Engineer: The target is acetyl-CoA carboxylase from Lactobacillaceae, possibly a single domain of it, and the binder is a nanobody.

Target: MNKDVKIILERIQEHFKRVPNTIYKINVVDDRFDKCYNFFIYIEKRGKRPHSIPLRTIKNYDIDYLKEVISGIKEHYQLTFTYTGFTE

Starting nanobody: QVQLQESGGGLVQPGGSLRLSCAASGFTVDDYFMSWVRQAPGEGREWVSAINPGSDYTYYADSVKGRFTIARDNVKNTLYLLMDSLKSDDTAVYYCAREETSEVIGGSTIIWGQGTQVTVSS

What does the site look like?

Analyst: It spans target strands carrying Val29, Phe40 and Tyr83, loops around Phe33 and Phe86, and a helix bearing Lys67. Nanobody numbering is sequential along the chain. All structures and outcomes here are computed predictions, untested by experiment.

Engineer: Binder Tyr59, in CDR2, rests against target Asp31 and Phe33. What does Y59K do?

Analyst: Predicted binding is about the same, so the start remains the working design. Lysine forms salt bridges with target Asp31 and Asp34, but binder Lys65 loses its bridge to Asp34 and Tyr57 leaves target Phe40. Gains and losses may cancel.

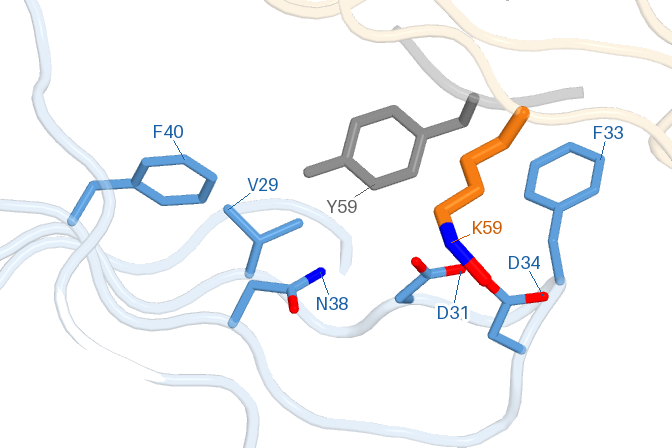
Y59K, with the old side chain gray, the new one orange, and target residues including Asp31, Phe33 and Asp34 blue. Each close-up shows one of several predicted models, with close polar atoms joined by dashes; the text follows the consensus of the predictions, so the two can differ.

Engineer: The binder's own Phe33, in CDR1, contacts target Val29 and Thr84. What about F33Q?

Analyst: It comes out ahead in the prediction and becomes the working design. Glutamine keeps only the Thr84 contact, so the contacts don't explain the gain.

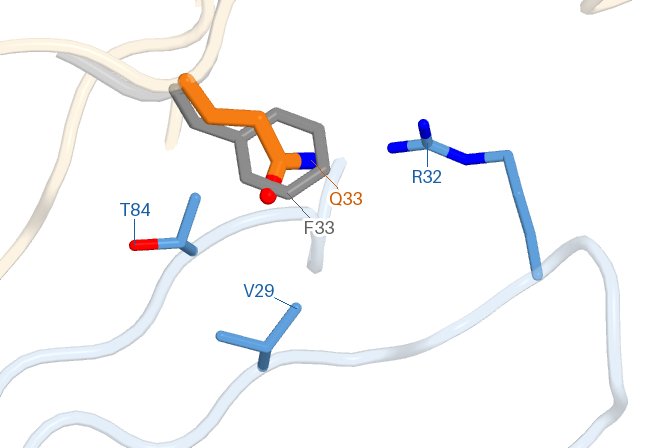
F33Q beside target Val29, Arg32 and Thr84.

Engineer: And Y59F/V104I/G106Y? Tyr59 now also hydrogen-bonds to target Asn38. In CDR3, Val104 grazes target Tyr83, and Gly106 grazes Phe86 and Glu88.

Analyst: Predicted binding is far weaker, and the nanobody cannot be placed reliably. Losing the tyrosine hydroxyl or crowding the glycine position could matter, but neither is isolated.

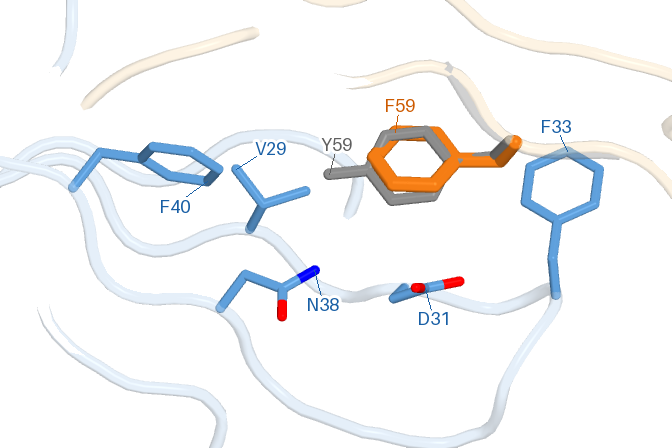
Y59F overlaid on the earlier pose, near target Asp31, Phe33 and Asn38.

Engineer: CDR3's Ser108 hydrogen-bonds to the backbone of target Tyr83. How does S108V fare?

Analyst: It is computed to be highly unfavorable, leaving the pose uncertain. Valine's branched side chain cannot make that bond and may fit this loop poorly.

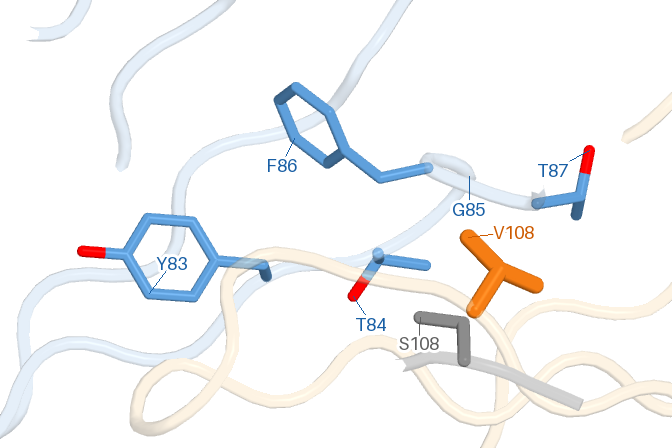
S108V overlaid on the earlier pose, near target Tyr83 and Phe86.

Engineer: What about E99H, where CDR3's Glu99 has a salt bridge with target Arg32?

Analyst: It is predicted to impair binding severely. Histidine only brushes target Gly85 and Thr87, so the lost charge pair is the likely cause.

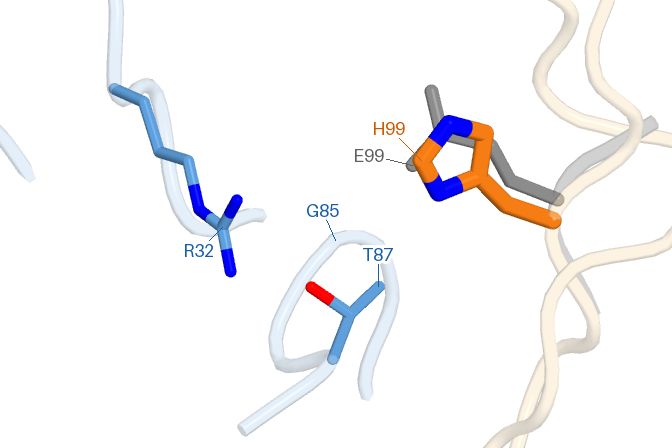
E99H with target Arg32, Gly85 and Thr87.

Engineer: Take G54F/Y57F/I105V. In CDR2, Gly54 skims target Pro50, His51 and Ser52, while Tyr57 meets Phe40 and Pro54. CDR3's Ile105 nestles among target Lys67, Tyr83 and Phe86.

Analyst: That design falls far behind in the prediction, with no dependable pose. Shortening Ile105 might loosen its packing, but any of the changes could be responsible.

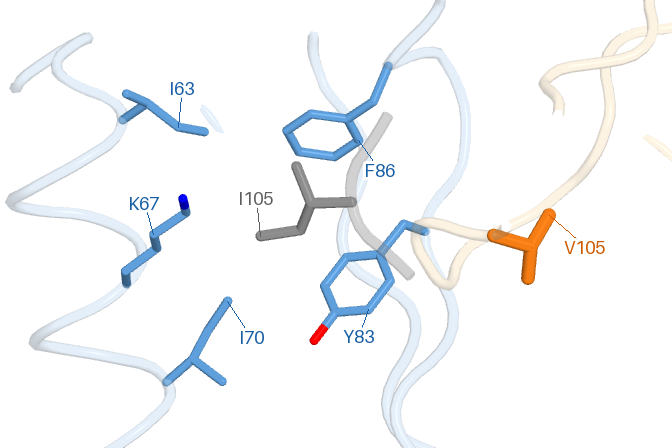
I105V overlaid on the earlier pose, among target Lys67, Tyr83 and Phe86.

Engineer: CDR2's Ala50 lies against target Phe33. What happens with A50Y?

Analyst: It is predicted to be very harmful. No trustworthy pose emerges, plausibly because tyrosine needs more room than the target's ring leaves.

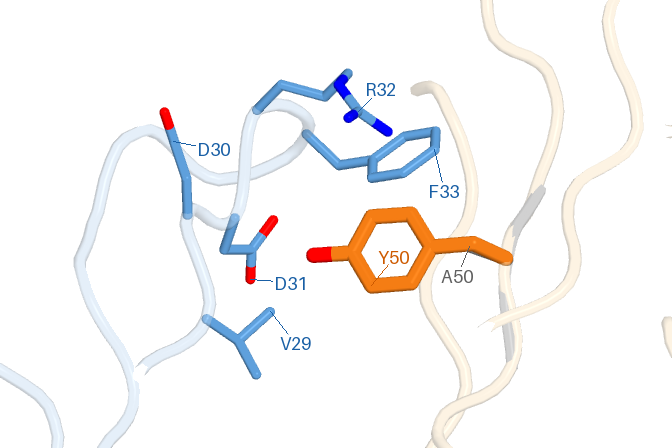
A50Y overlaid on the earlier pose, near target Arg32 and Phe33.

Engineer: CDR3's Ser102 pairs backbone to backbone with target Tyr83. Does S102M make a difference?

Analyst: Predicted binding is much weaker, and the placement is unresolved. Methionine has the same backbone groups, so its longer side chain may obstruct the close approach that pairing needs.

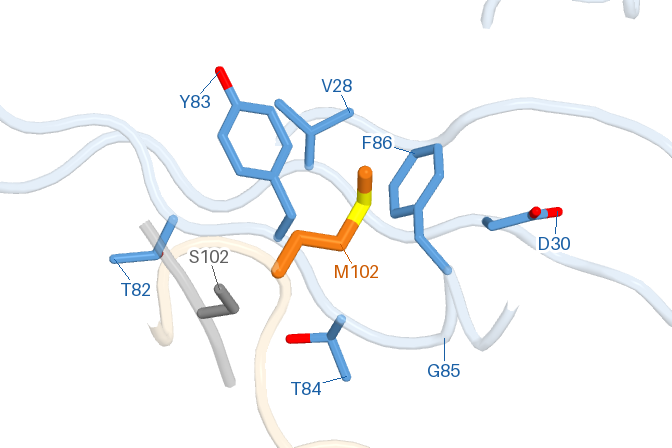
S102M overlaid on the earlier pose, beside target Thr82, Tyr83 and Thr84.

Engineer: And S102L, at that same backbone contact?

Analyst: It too is computed to be strongly unfavorable, without a reliable pose. Both results suggest that bulky hydrophobic residues fit poorly here.

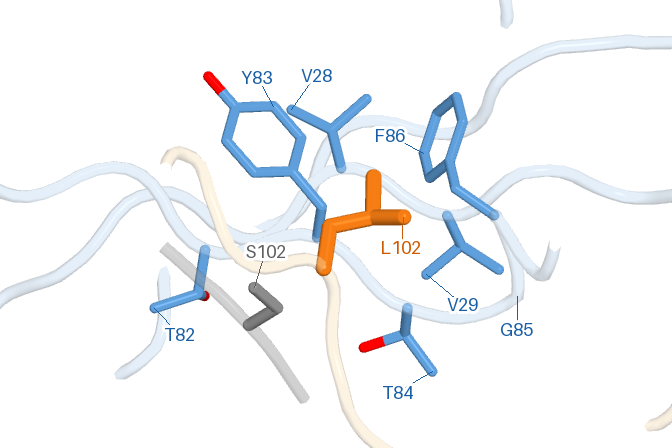
S102L overlaid on the earlier pose, beside target Val29, Tyr83 and Thr84.

Engineer: Consider Q33V/V104T/S108Q. Gln33 touches target Thr84, Val104 grazes Tyr83, and Ser108 bonds to Tyr83's backbone.

Analyst: It comes out behind in the prediction. Val33 and Thr104 retain those contacts, while Gln108 bonds to the backbones of target Tyr83, Gly85 and Phe86. The contacts don't explain the decline, and extra hydrogen bonds evidently guarantee nothing.

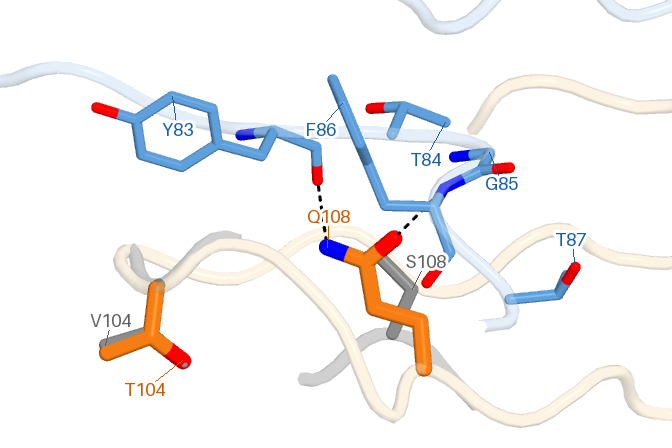
S108Q and V104T near target Tyr83, Gly85 and Phe86.

Engineer: What of D30R/S102F/S108Y? CDR1's Asp30 forms a salt bridge with target Arg49, and both serines bond to target Tyr83's backbone.

Analyst: Together they are predicted to impair binding greatly, and the pose is uncertain. Arginine may repel Arg49, and bulk at 102 matches the earlier pattern, though the effects can't be separated.

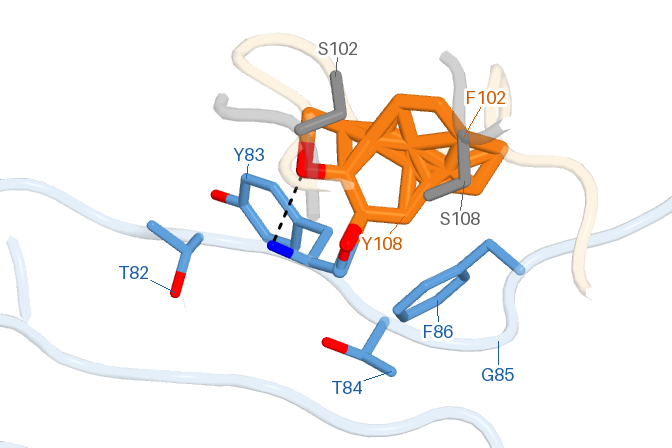
S108Y and S102F overlaid on the earlier pose, near target Tyr83 and Phe86.

Engineer: Back at Ala50, against target Phe33, what does A50G give?

Analyst: Weaker predicted binding. Glycine hardly reaches the ring, although binder Glu99 gains a bond to target Gly85's backbone. Taken with A50Y, this suggests a methyl group is about the size that fits.

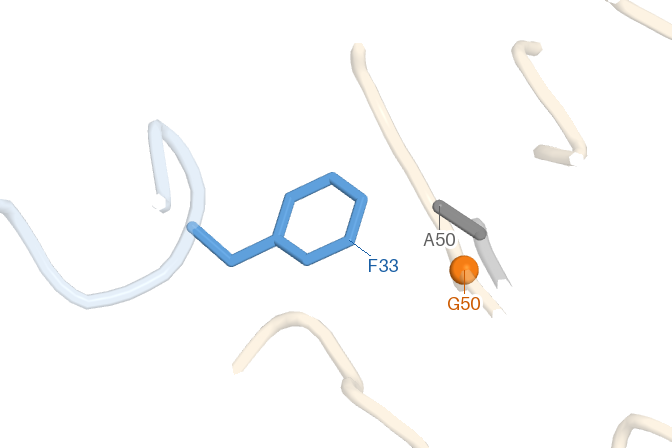
A50G beside target Phe33.

Engineer: How about N52I/G54F/Y59K, all in CDR2? Asn52 lightly touches target Val29 and Phe40, Gly54 skims Pro50 through Ser52, and Tyr59 contacts Asp31, Phe33 and Asn38.

Analyst: This is predicted to improve binding, and all three join F33Q in the working design. Ile52 sits against target Val29 and Phe40. Phe54 meets target Tyr42, Pro50 and His51 and pairs with Ser52's backbone. Lys59 bridges to target Asp31 and Asp34. Fuller hydrophobic packing plausibly helps, since Y59K alone makes little difference in the starting design, but no single change can take the credit.

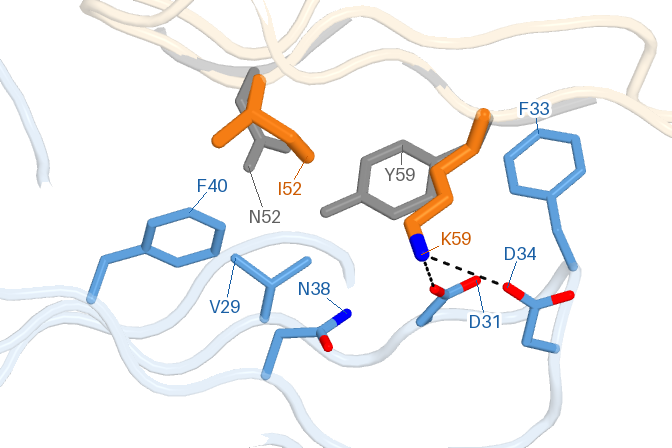
Y59K and N52I with target Val29, Asp31, Asp34 and Phe40.

Engineer: CDR3's Gly107 just brushes target Phe86. What does G107S do?

Analyst: Predicted binding is stronger, so it is carried forward. Serine hydrogen-bonds to the backbones of target Thr87 and Glu88, and binder Ser108 gains backbone pairing with Phe86. The added hydroxyl probably helps fasten the two loops together.

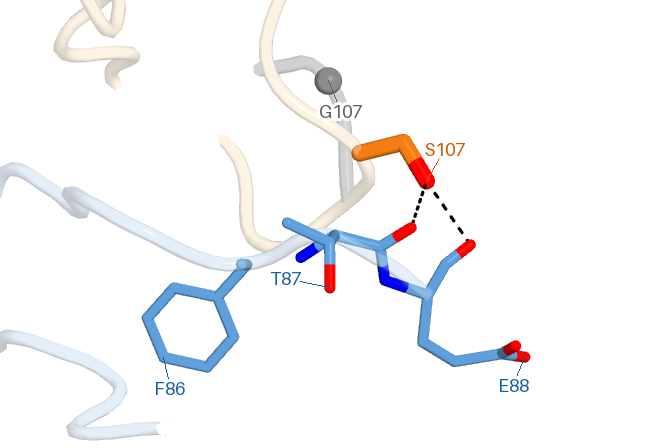
G107S near target Phe86, Thr87 and Glu88, with the old binder overlaid on the new pose.

Engineer: And S35T? Ser35, in CDR1, has a glancing contact with target Arg32.

Analyst: It is computed to be unfavorable. Threonine holds no consistent target contact. Its extra methyl might disturb neighboring residues, but the contacts leave the cause unclear.

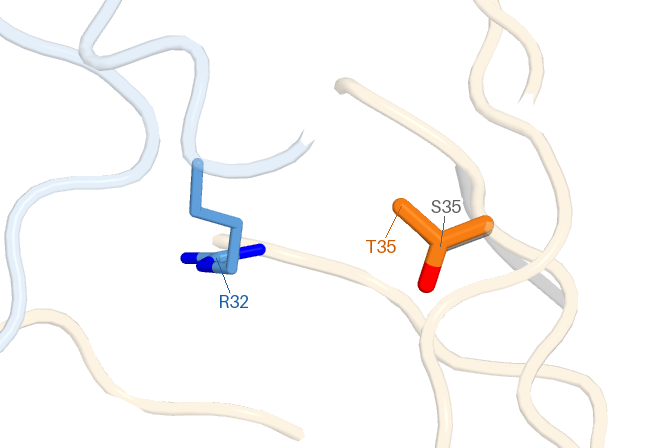
S35T beside target Arg32.

Engineer: With Ser108 now paired to target Phe86's backbone, what about S108Y alone?

Analyst: It is predicted to be harmless but no better, so serine stays. Tyrosine lies against target Gly85, Phe86 and Thr87, while binder Ile105 loses target Lys67, perhaps an even trade. Given S108V, tolerance here may depend on side-chain shape or the surrounding changes.

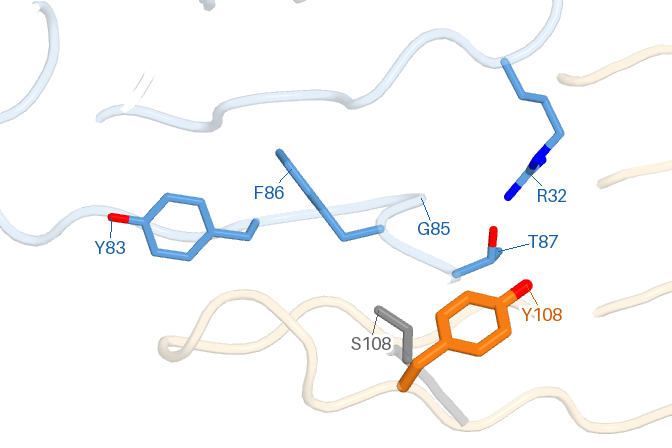
S108Y with target Gly85, Phe86 and Thr87.

Engineer: Which design is best overall?

Analyst: F33Q/N52I/G54F/Y59K/G107S, which comes out far ahead of the start in the prediction, with a confidently modelled interface.

Final sequence: QVQLQESGGGLVQPGGSLRLSCAASGFTVDDYQMSWVRQAPGEGREWVSAIIPFSDYTKYADSVKGRFTIARDNVKNTLYLLMDSLKSDDTAVYYCAREETSEVIGSSTIIWGQGTQVTVSS

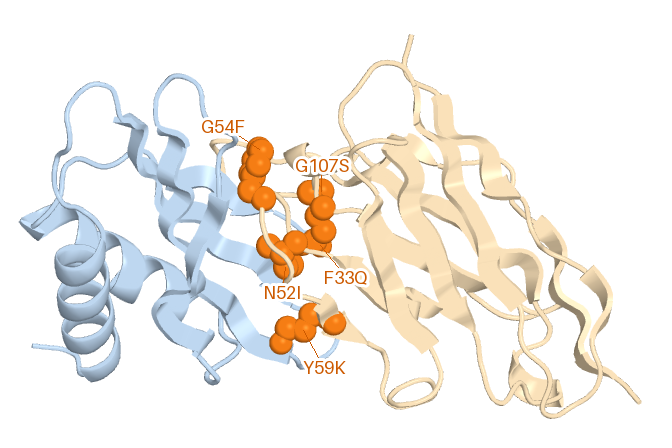
The whole final complex, target pale blue and binder pale orange, with side chains that differ from the start as orange spheres.

Engineer: So what does this target want from a binder?

Analyst: In CDR2, the predictions favor a combination: hydrophobic Ile52 and Tyr57 at target Phe40, aromatic Phe54 by Tyr42, and positive Lys59 facing Asp31 and Asp34. Small Ala50 and framework Trp47 meet target Phe33, and in CDR1 glutamine is preferred to phenylalanine at 33.

In CDR3, they favor acidic Glu99 opposite target Arg32, hydrophobic Ile105 between Lys67, Tyr83 and Phe86, and small polar residues at 101, 102, 107 and 108 that hydrogen-bond along target Tyr83 through Glu88. They argue against losing the Glu99 charge pair, adding bulk at 102, placing valine at 108 or threonine at 35, and either stripping or greatly enlarging the side chain at 50.